The target is a HigA family addiction module antitoxin from Dyella.

Target sequence: MCLTQLDPRLDVDPDTPLRRPGDVLLHDYMLPRDLSAAQLGRRTGVRASHLKGITLGTRRITPEIALRLACALEPTAFYWMALQWRFDLEKTQQQLTSRRASPKRASE

Starting binder sequence: GLSSEAREFVASFLQKHLGLSPDQVSLLFRDSPGDLIFFLRELLSEDPGFSEREKELIEEFIRELAQ

The predicted pose of the binder on its target:
């Protein structure tokens, strides 16, 4: 694996909203391969409940999970981390660019 | 930190491999340093073709970020 190359599957249209990483995992990798969370869990060593949480959007792809997904699926750990970090950071950037003069964090 | 070369190397590396903008890298360094440190340590352990200089820069960055 060459770490100096950007995975071409990460080339997304900047005008298109980023997909949730769990939606990419489910729809682009698991469903086409007829893989359940349990089956992928056995291949990766990740608990099936954790994988299900990722596909439902209740859990993040952590760096450890990214490394384990790369052992069972074709994309590298960089691909999974890019999906997760791009999504998280885009949300933060949108919040920062939408802020007024007095920042409120909770239910404000 | 103490070494701008290490920070610039890691920032450029993340931009190239993860496709992050410079602003996104700054946010990652601020908001997810523990996850980033873990990821970089695992990559060093796998040793996927880093030169000795590149390893030194990554290790220095980890030391600075962990403080």
């Amino acid at each position: 694996m060459c770490l100096t190359q950007l995975d071409p599957r990460l080339d997304v249209d900047p005008d298109t909203p980023l997909r949730r990483p769990g939606d990419v995992l489910l729809h682009d990798y698991m469903l086409p391969r007829d893989l359940s969370a349990a089956q992928l869990g056995r291949r990766t060593g990740v608990r099936a409940s954790h994988l299900k949480g990722i596909t439902l959007g209740t859990r993040r792809i952590t760096p450890e999970i990214a490394l384990r997904l790369a052992c069972a699926l074709e994309p590298t750990a960089f691909y999974w981390m890019a999906l997760q970090w791009r999504f998280d950071l885009e949300k933060t950037q949108q919040q920062l660019t939408s802020r007024r003069a007095s920042p409120k964090r909770a239910s404000e | 930190g103490l070494s701008s070369e290490a920070r610039e190397f890691v920032a450029s590396f993340l931009q190239k491999h993860l496709g992050l903008s410079p602003d996104q890298v700054s946010l990652l360094f601020r908001d997810s340093p523990g996850d980033l440190i873990f990821f970089l340590r695992e990559l060093l352990s796998e040793d996927p073709g880093f030169s000795e200089r590149e390893k030194e820069l990554i290790e220095e960055f980890i030391r600075e970020l962990a403080q």

All structures and binding effects described here were predicted by computation, and none was measured.

## Round 1

With p.Leu36Ser + p.Phe50Asn, the binder underperformed the starting design in silico by a wide margin. Its Leu36, in helix 3, had rested against target Trp85, and its loop residue Phe50 against target Leu3. The variant could not be placed reliably, perhaps because small polar side chains made poor substitutes for these hydrophobic ones. The starting design remained the incumbent.

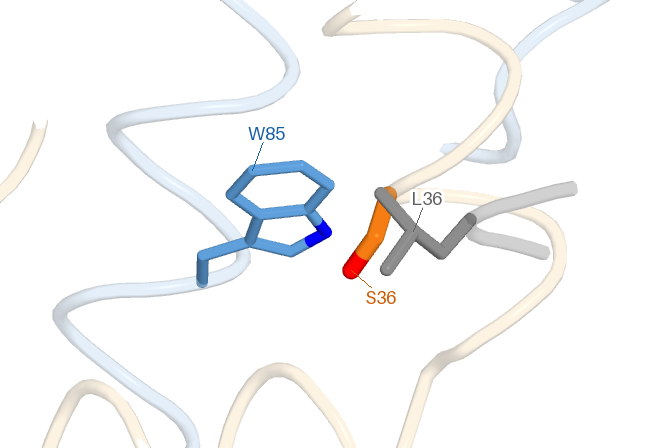
Binder p.Leu36Ser beside target Trp85, with the old side chain gray, the new one orange and target residues blue. These views use one predicted model apiece and draw its polar contacts as dashes; a bond that most other predictions lack is treated as absent in the text.

## Round 2

The pair p.Phe13Arg + p.Phe50Met outperformed the incumbent in silico and replaced it. Binder Phe13, in helix 1, had touched target Leu3 and Phe78, while binder Phe50 had touched Leu3. Neither replacement held a steady contact, although binder Leu27 gained one with target Leu96. The contacts did not readily explain the improvement, but both aromatic rings were apparently dispensable.

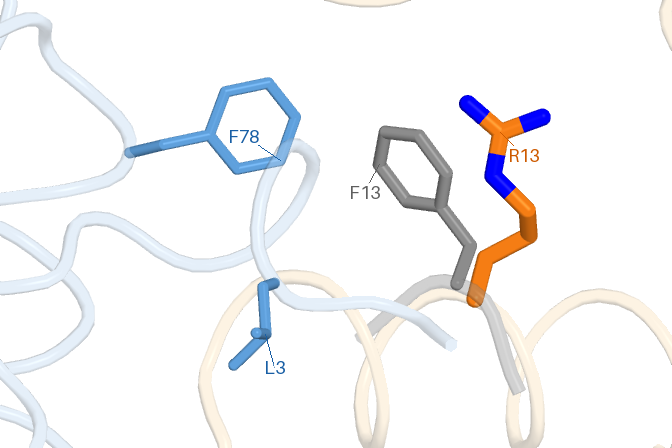
Binder p.Phe13Arg with target Leu3 and Phe78.

## Round 3

The modelled interaction became much weaker with p.Leu28Glu + p.Phe38Tyr, and the pose was uncertain. Binder Leu28, in helix 2, had nestled against target Trp85 and Leu89, and binder Phe38, in helix 3, against target Pro63, Glu64 and Leu67. Burying a charge beside hydrophobic residues was a plausible cost, though the tyrosine's hydroxyl may also have mattered.

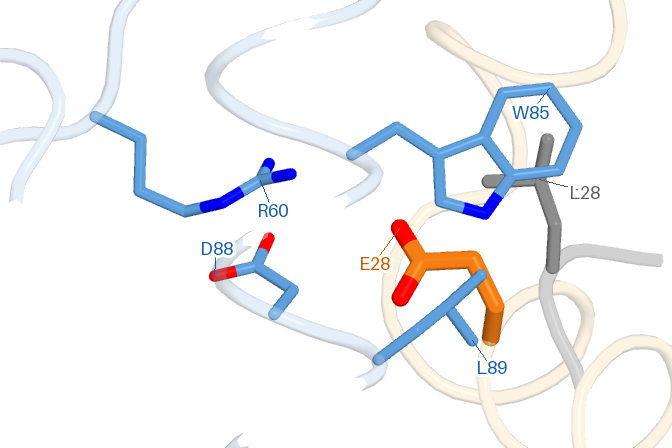
Binder p.Leu28Glu with target Arg60, Trp85, Asp88 and Leu89.

## Round 4

Swapping in p.Asp23Asn + p.Phe39Gln greatly weakened the modelled interaction. Binder Asp23, in helix 2, had only grazed target Gln93, whereas binder Phe39, in helix 3, had lain against target Ala77, Phe78, Met81 and Trp85. No dependable pose emerged. Exchanging that ring for a polar amide on so nonpolar a surface seemed the likelier cause.

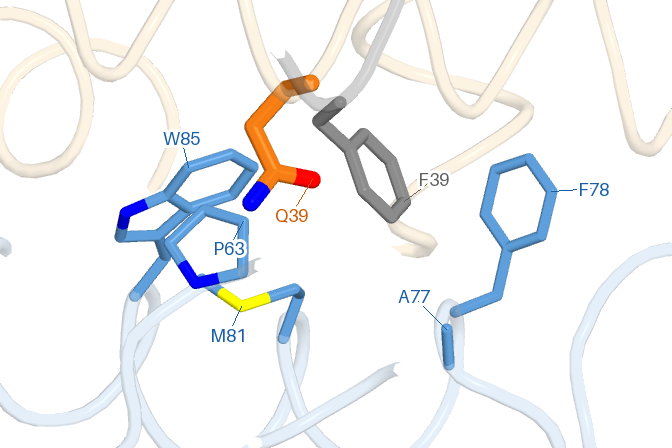
Binder p.Phe39Gln, laid onto the earlier pose, with target Pro63, Ala77, Phe78, Met81 and Trp85.

## Round 5

The variant p.Leu18Val + p.Arg30Ile underperformed heavily in silico. Binder Leu18, in helix 1, had touched target Phe78, Ala82 and Trp85 and made a backbone hydrogen bond to Arg86. The shorter valine kept all but the Trp85 contact. Binder position 30, in helix 2, had no steady partner before or after, so the contacts hardly accounted for a drop this large.

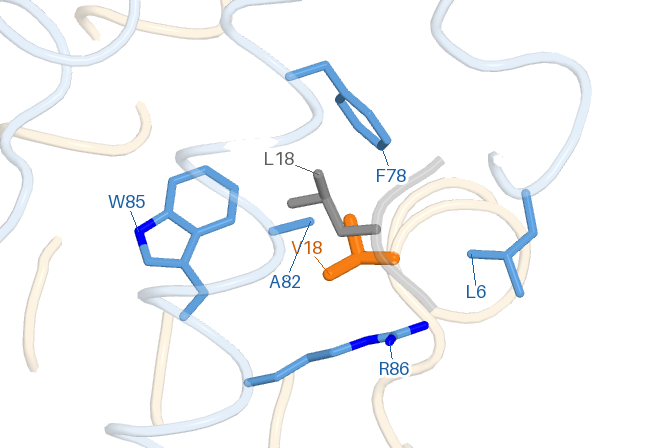
Binder p.Leu18Val with target Phe78, Ala82, Trp85 and Arg86.

## Round 6

After p.Leu28Ser + p.Asp35Ile, the modelled interaction was far weaker, with no trustworthy pose. Serine lacked the nonpolar bulk that binder Leu28 had offered target Trp85 and Leu89. Binder Asp35, in helix 3, had sat against target Pro63, and isoleucine removed its charge. Either swap could have been responsible.

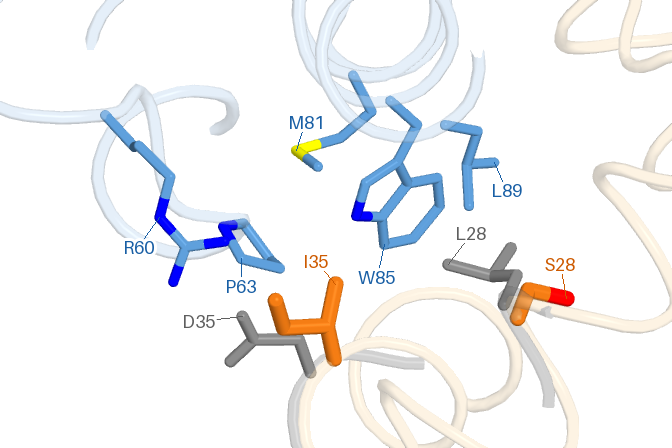
Binder p.Leu28Ser + p.Asp35Ile, laid onto the earlier pose, with target Arg60, Pro63, Trp85 and Leu89.

## Round 7

Next came p.Gln24Trp + p.Leu36Met, which sharply underperformed in silico. Binder Gln24, in helix 2, had leaned on target Leu89 and hydrogen-bonded to Gln93, while binder Leu36 had met target Trp85. Since methionine preserved hydrophobic character, the bulky tryptophan was a reasonable suspect, but the pose was too uncertain to tell.

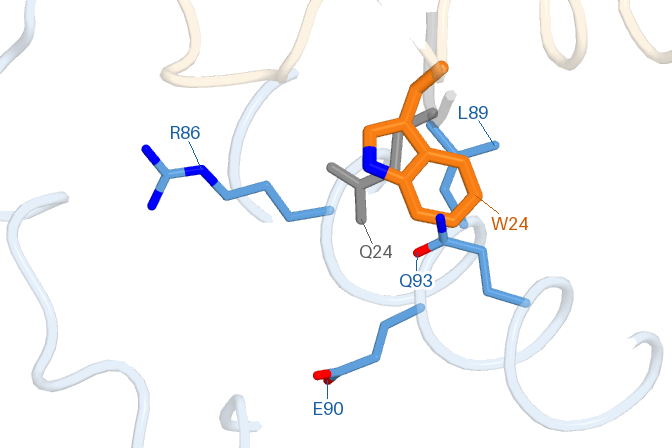
Binder p.Gln24Trp, laid onto the earlier pose, with target Arg86, Leu89, Glu90 and Gln93.

## Round 8

The modelled interaction weakened with p.Arg30Lys + p.Leu43Met. Binder position 30 again had no steady partner. In helix 3, binder Met43 kept leucine's contact with target Phe78 and also reached Leu3, while binder Leu27 lost target Leu96. The longer, more flexible side chain brought no evident benefit.

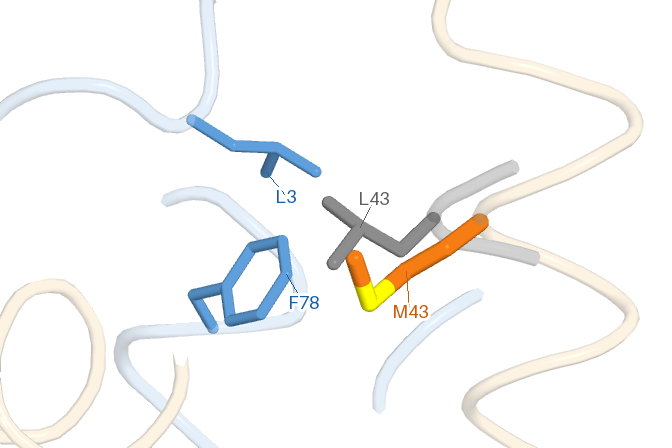
Binder p.Leu43Met with target Leu3 and Phe78.

## Round 9

With p.His17Glu + p.Ser32Tyr, the modelled interaction grew stronger, and this variant became the incumbent. Binder Glu17, in helix 1, touched target Phe78 as histidine had. Binder loop residue Ser32 had lacked a steady partner, but tyrosine reached target Arg60, Asp88 and Leu89, a mixed surface suited to a ring with a polar tip. This may have outweighed the contacts lost between binder Leu27, Leu28 and Leu36 and target Leu96, Leu89 and Trp85, respectively. Neither swap was tested alone.

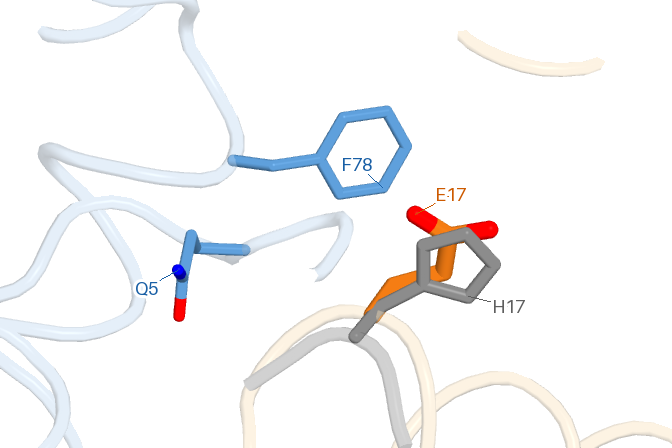
Binder p.His17Glu with target Gln5 and Phe78.

## Round 10

The pair p.Leu36Val + p.Phe38Glu underperformed the new incumbent in silico. Binder position 36 only brushed target Trp85 with either side chain. Binder Phe38 had covered target Pro63 and Glu64, and glutamate kept Pro63 but brought a like charge close to Glu64. Repulsion may have outweighed a new hydrogen bond between binder Asp35 and target Trp85.

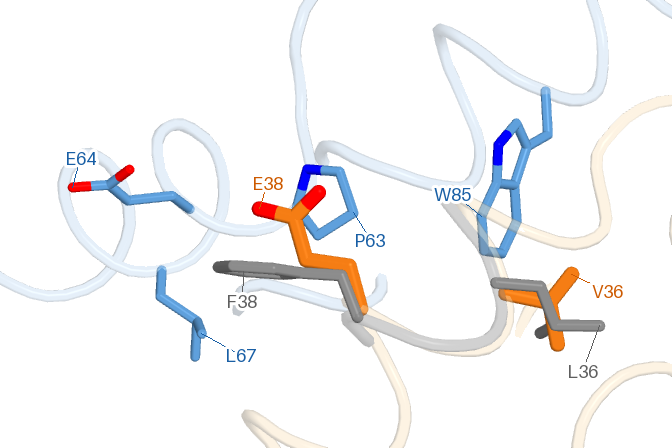
Binder p.Leu36Val + p.Phe38Glu with target Pro63, Glu64, Leu67 and Trp85.

## Round 11

A far weaker modelled interaction followed p.Glu42Leu + p.Pro48Gln. Binder Leu42, in helix 3, touched target Leu67 just as glutamate had, and binder loop position 48 had no steady contact in either form. The contacts left the loss unexplained, though removing a rigid proline might have loosened the binder.

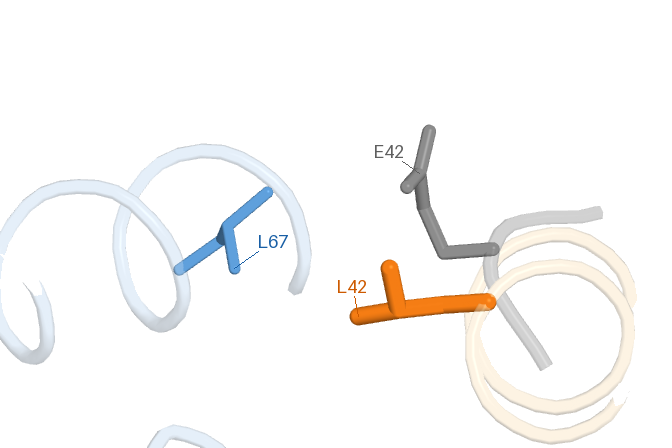
Binder p.Glu42Leu with target Leu67.

## Round 12

Introducing p.Leu18Gly + p.Asp23Arg weakened the modelled interaction. Without a side chain, binder Gly18 merely skimmed target Phe78, Tyr79, Ala82 and Arg86, and the pose shifted. Binder Leu14 came against target Phe78 and Trp85, perhaps compensating in part. Binder Arg23 formed a hydrogen bond to target Gln93, but binder Gln24 lost its own.

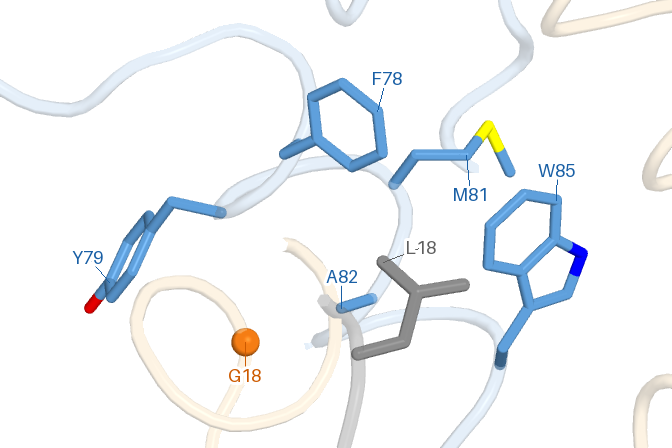
Binder p.Leu18Gly with target Phe78, Tyr79, Met81, Ala82 and Trp85.

## Round 13

The combination p.Leu14Phe + p.Phe38Glu underperformed in silico. Binder position 14, in helix 1, went from no steady contact to touching target Phe78 and Trp85. Binder Glu38 hydrogen-bonded to the backbone of target Glu64 but again lay near its negative charge. Both variants carrying Glu38 fell short, consistent with repulsion there.

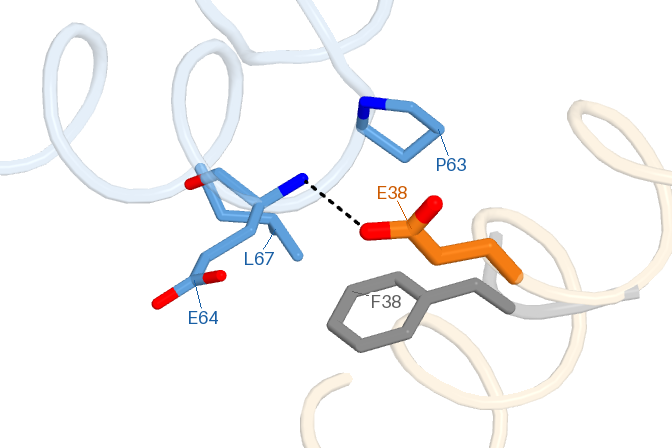
Binder p.Phe38Glu with target Pro63, Glu64 and Leu67.

## Round 14

The swaps p.Leu18Ile + p.Phe38Met gave a weaker modelled interaction. Binder Met38 retained phenylalanine's contacts with target Pro63 and Glu64. Binder Ile18, like valine earlier, kept target Phe78, Ala82 and the backbone bond to Arg86 but missed Trp85. Branching close to the backbone may have fitted this site less well than leucine's shape.

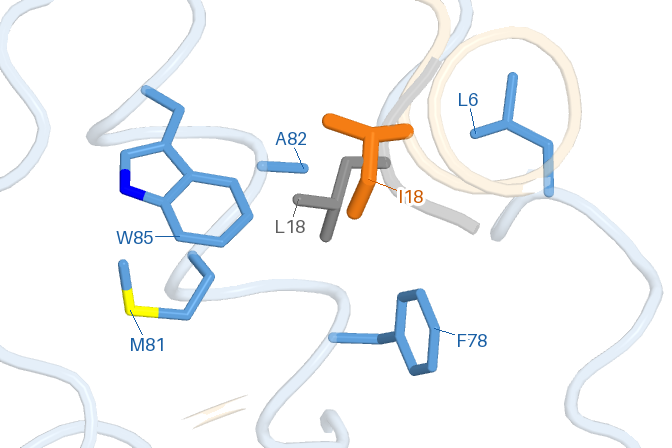
Binder p.Leu18Ile with target Phe78, Met81, Ala82 and Trp85.

## Round 15

With p.Leu18Phe + p.Phe39Tyr, the design underperformed in silico. Binder Phe18 kept leucine's nonpolar partners and added target Met81, but lost the backbone bond to Arg86. Binder Tyr39 held target Met81 and Trp85 while losing Pro63, Ala77 and Phe78. The larger side chains may have crowded this shared hydrophobic patch.

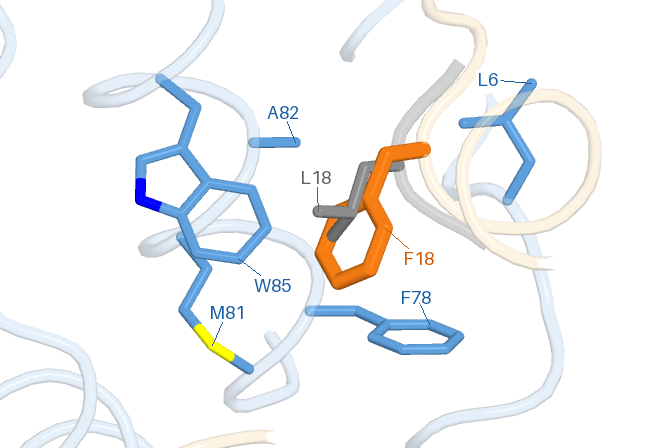
Binder p.Leu18Phe with target Phe78, Met81, Ala82 and Trp85.

## Round 16

The modelled interaction got weaker with p.Asp31Glu + p.Phe39Leu. Binder position 31, in helix 2, lost a faint contact with target Thr92. Binder Leu39 still met target Phe78, Met81 and Trp85 but no longer reached Pro63 or Ala77, suggesting that hydrophobicity alone could not replace the ring's breadth.

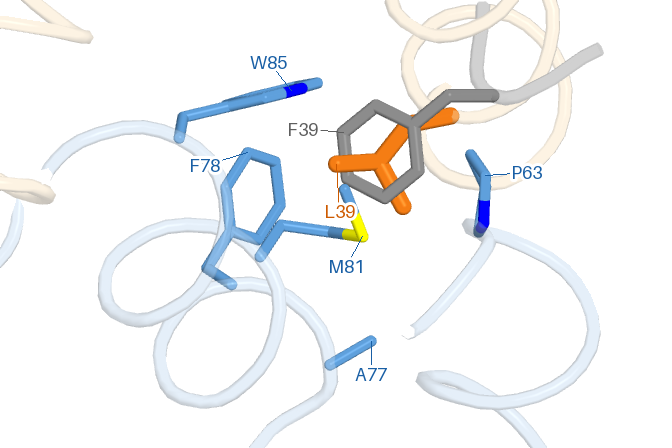
Binder p.Phe39Leu with target Pro63, Ala77, Phe78, Met81 and Trp85.

## Round 17

The variant p.Leu28Ala + p.Asp35Gly underperformed badly in silico, and its placement was unreliable. Binder Leu28 had rested on target Trp85, while binder Asp35 had touched target Pro63 and formed a salt bridge with Arg60. The swaps removed both hydrophobic bulk and the pairing charge, and glycine may also have destabilized helix 3.

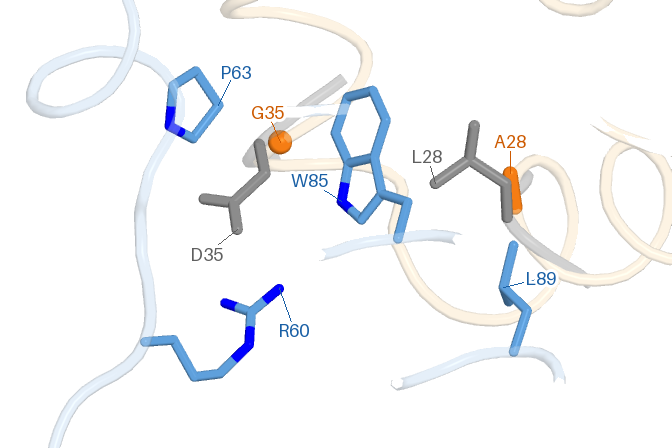
Binder p.Leu28Ala + p.Asp35Gly, laid onto the earlier pose, with target Arg60, Pro63, Trp85 and Leu89.

## What the predictions favored

The best design was the incumbent from round 9, carrying p.Phe13Arg + p.His17Glu + p.Ser32Tyr + p.Phe50Met. It far outperformed the starting design in silico, and its interface was predicted with confidence.

Final binder sequence: GLSSEAREFVASRLQKELGLSPDQVSLLFRDYPGDLIFFLRELLSEDPGMSEREKELIEEFIRELAQ

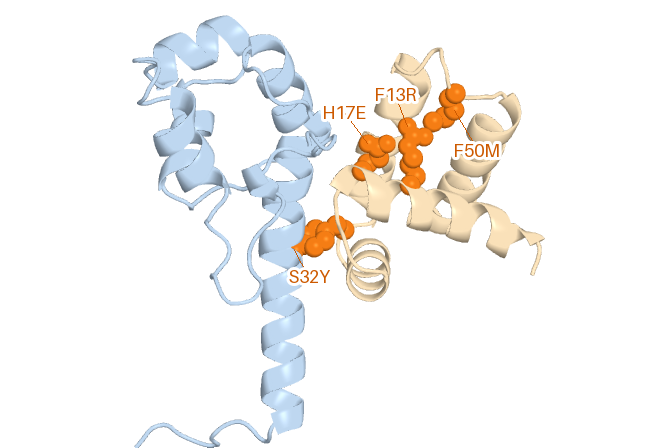
The final complex, with the target pale blue, the binder pale orange and side chains that differ from the start as orange spheres.

Because swaps came in pairs, preferences at single positions remained inferences. The predictions favored closely fitting hydrophobic side chains on the target surface around Phe78, Met81, Ala82 and Trp85, supplied by binder Leu18, Leu28, Phe39 and Leu43. Shape appeared to matter, since every variant replacing one of these fell behind, even when the substitute was nonpolar.

Around that core, the predictions favored binder Phe38 over target Pro63 and Glu64, an acidic binder Asp35 paired with target Arg60, and binder Gln24 hydrogen-bonded to target Gln93. They also favored the design in which binder Tyr32 spanned target Arg60, Asp88 and Leu89, and did not require steady contact with target Leu3. The changes to avoid, by these predictions, were small or polar residues at binder positions 18, 28 and 39, reshaping of binder Leu18 or Phe39, and a negative charge facing target Glu64.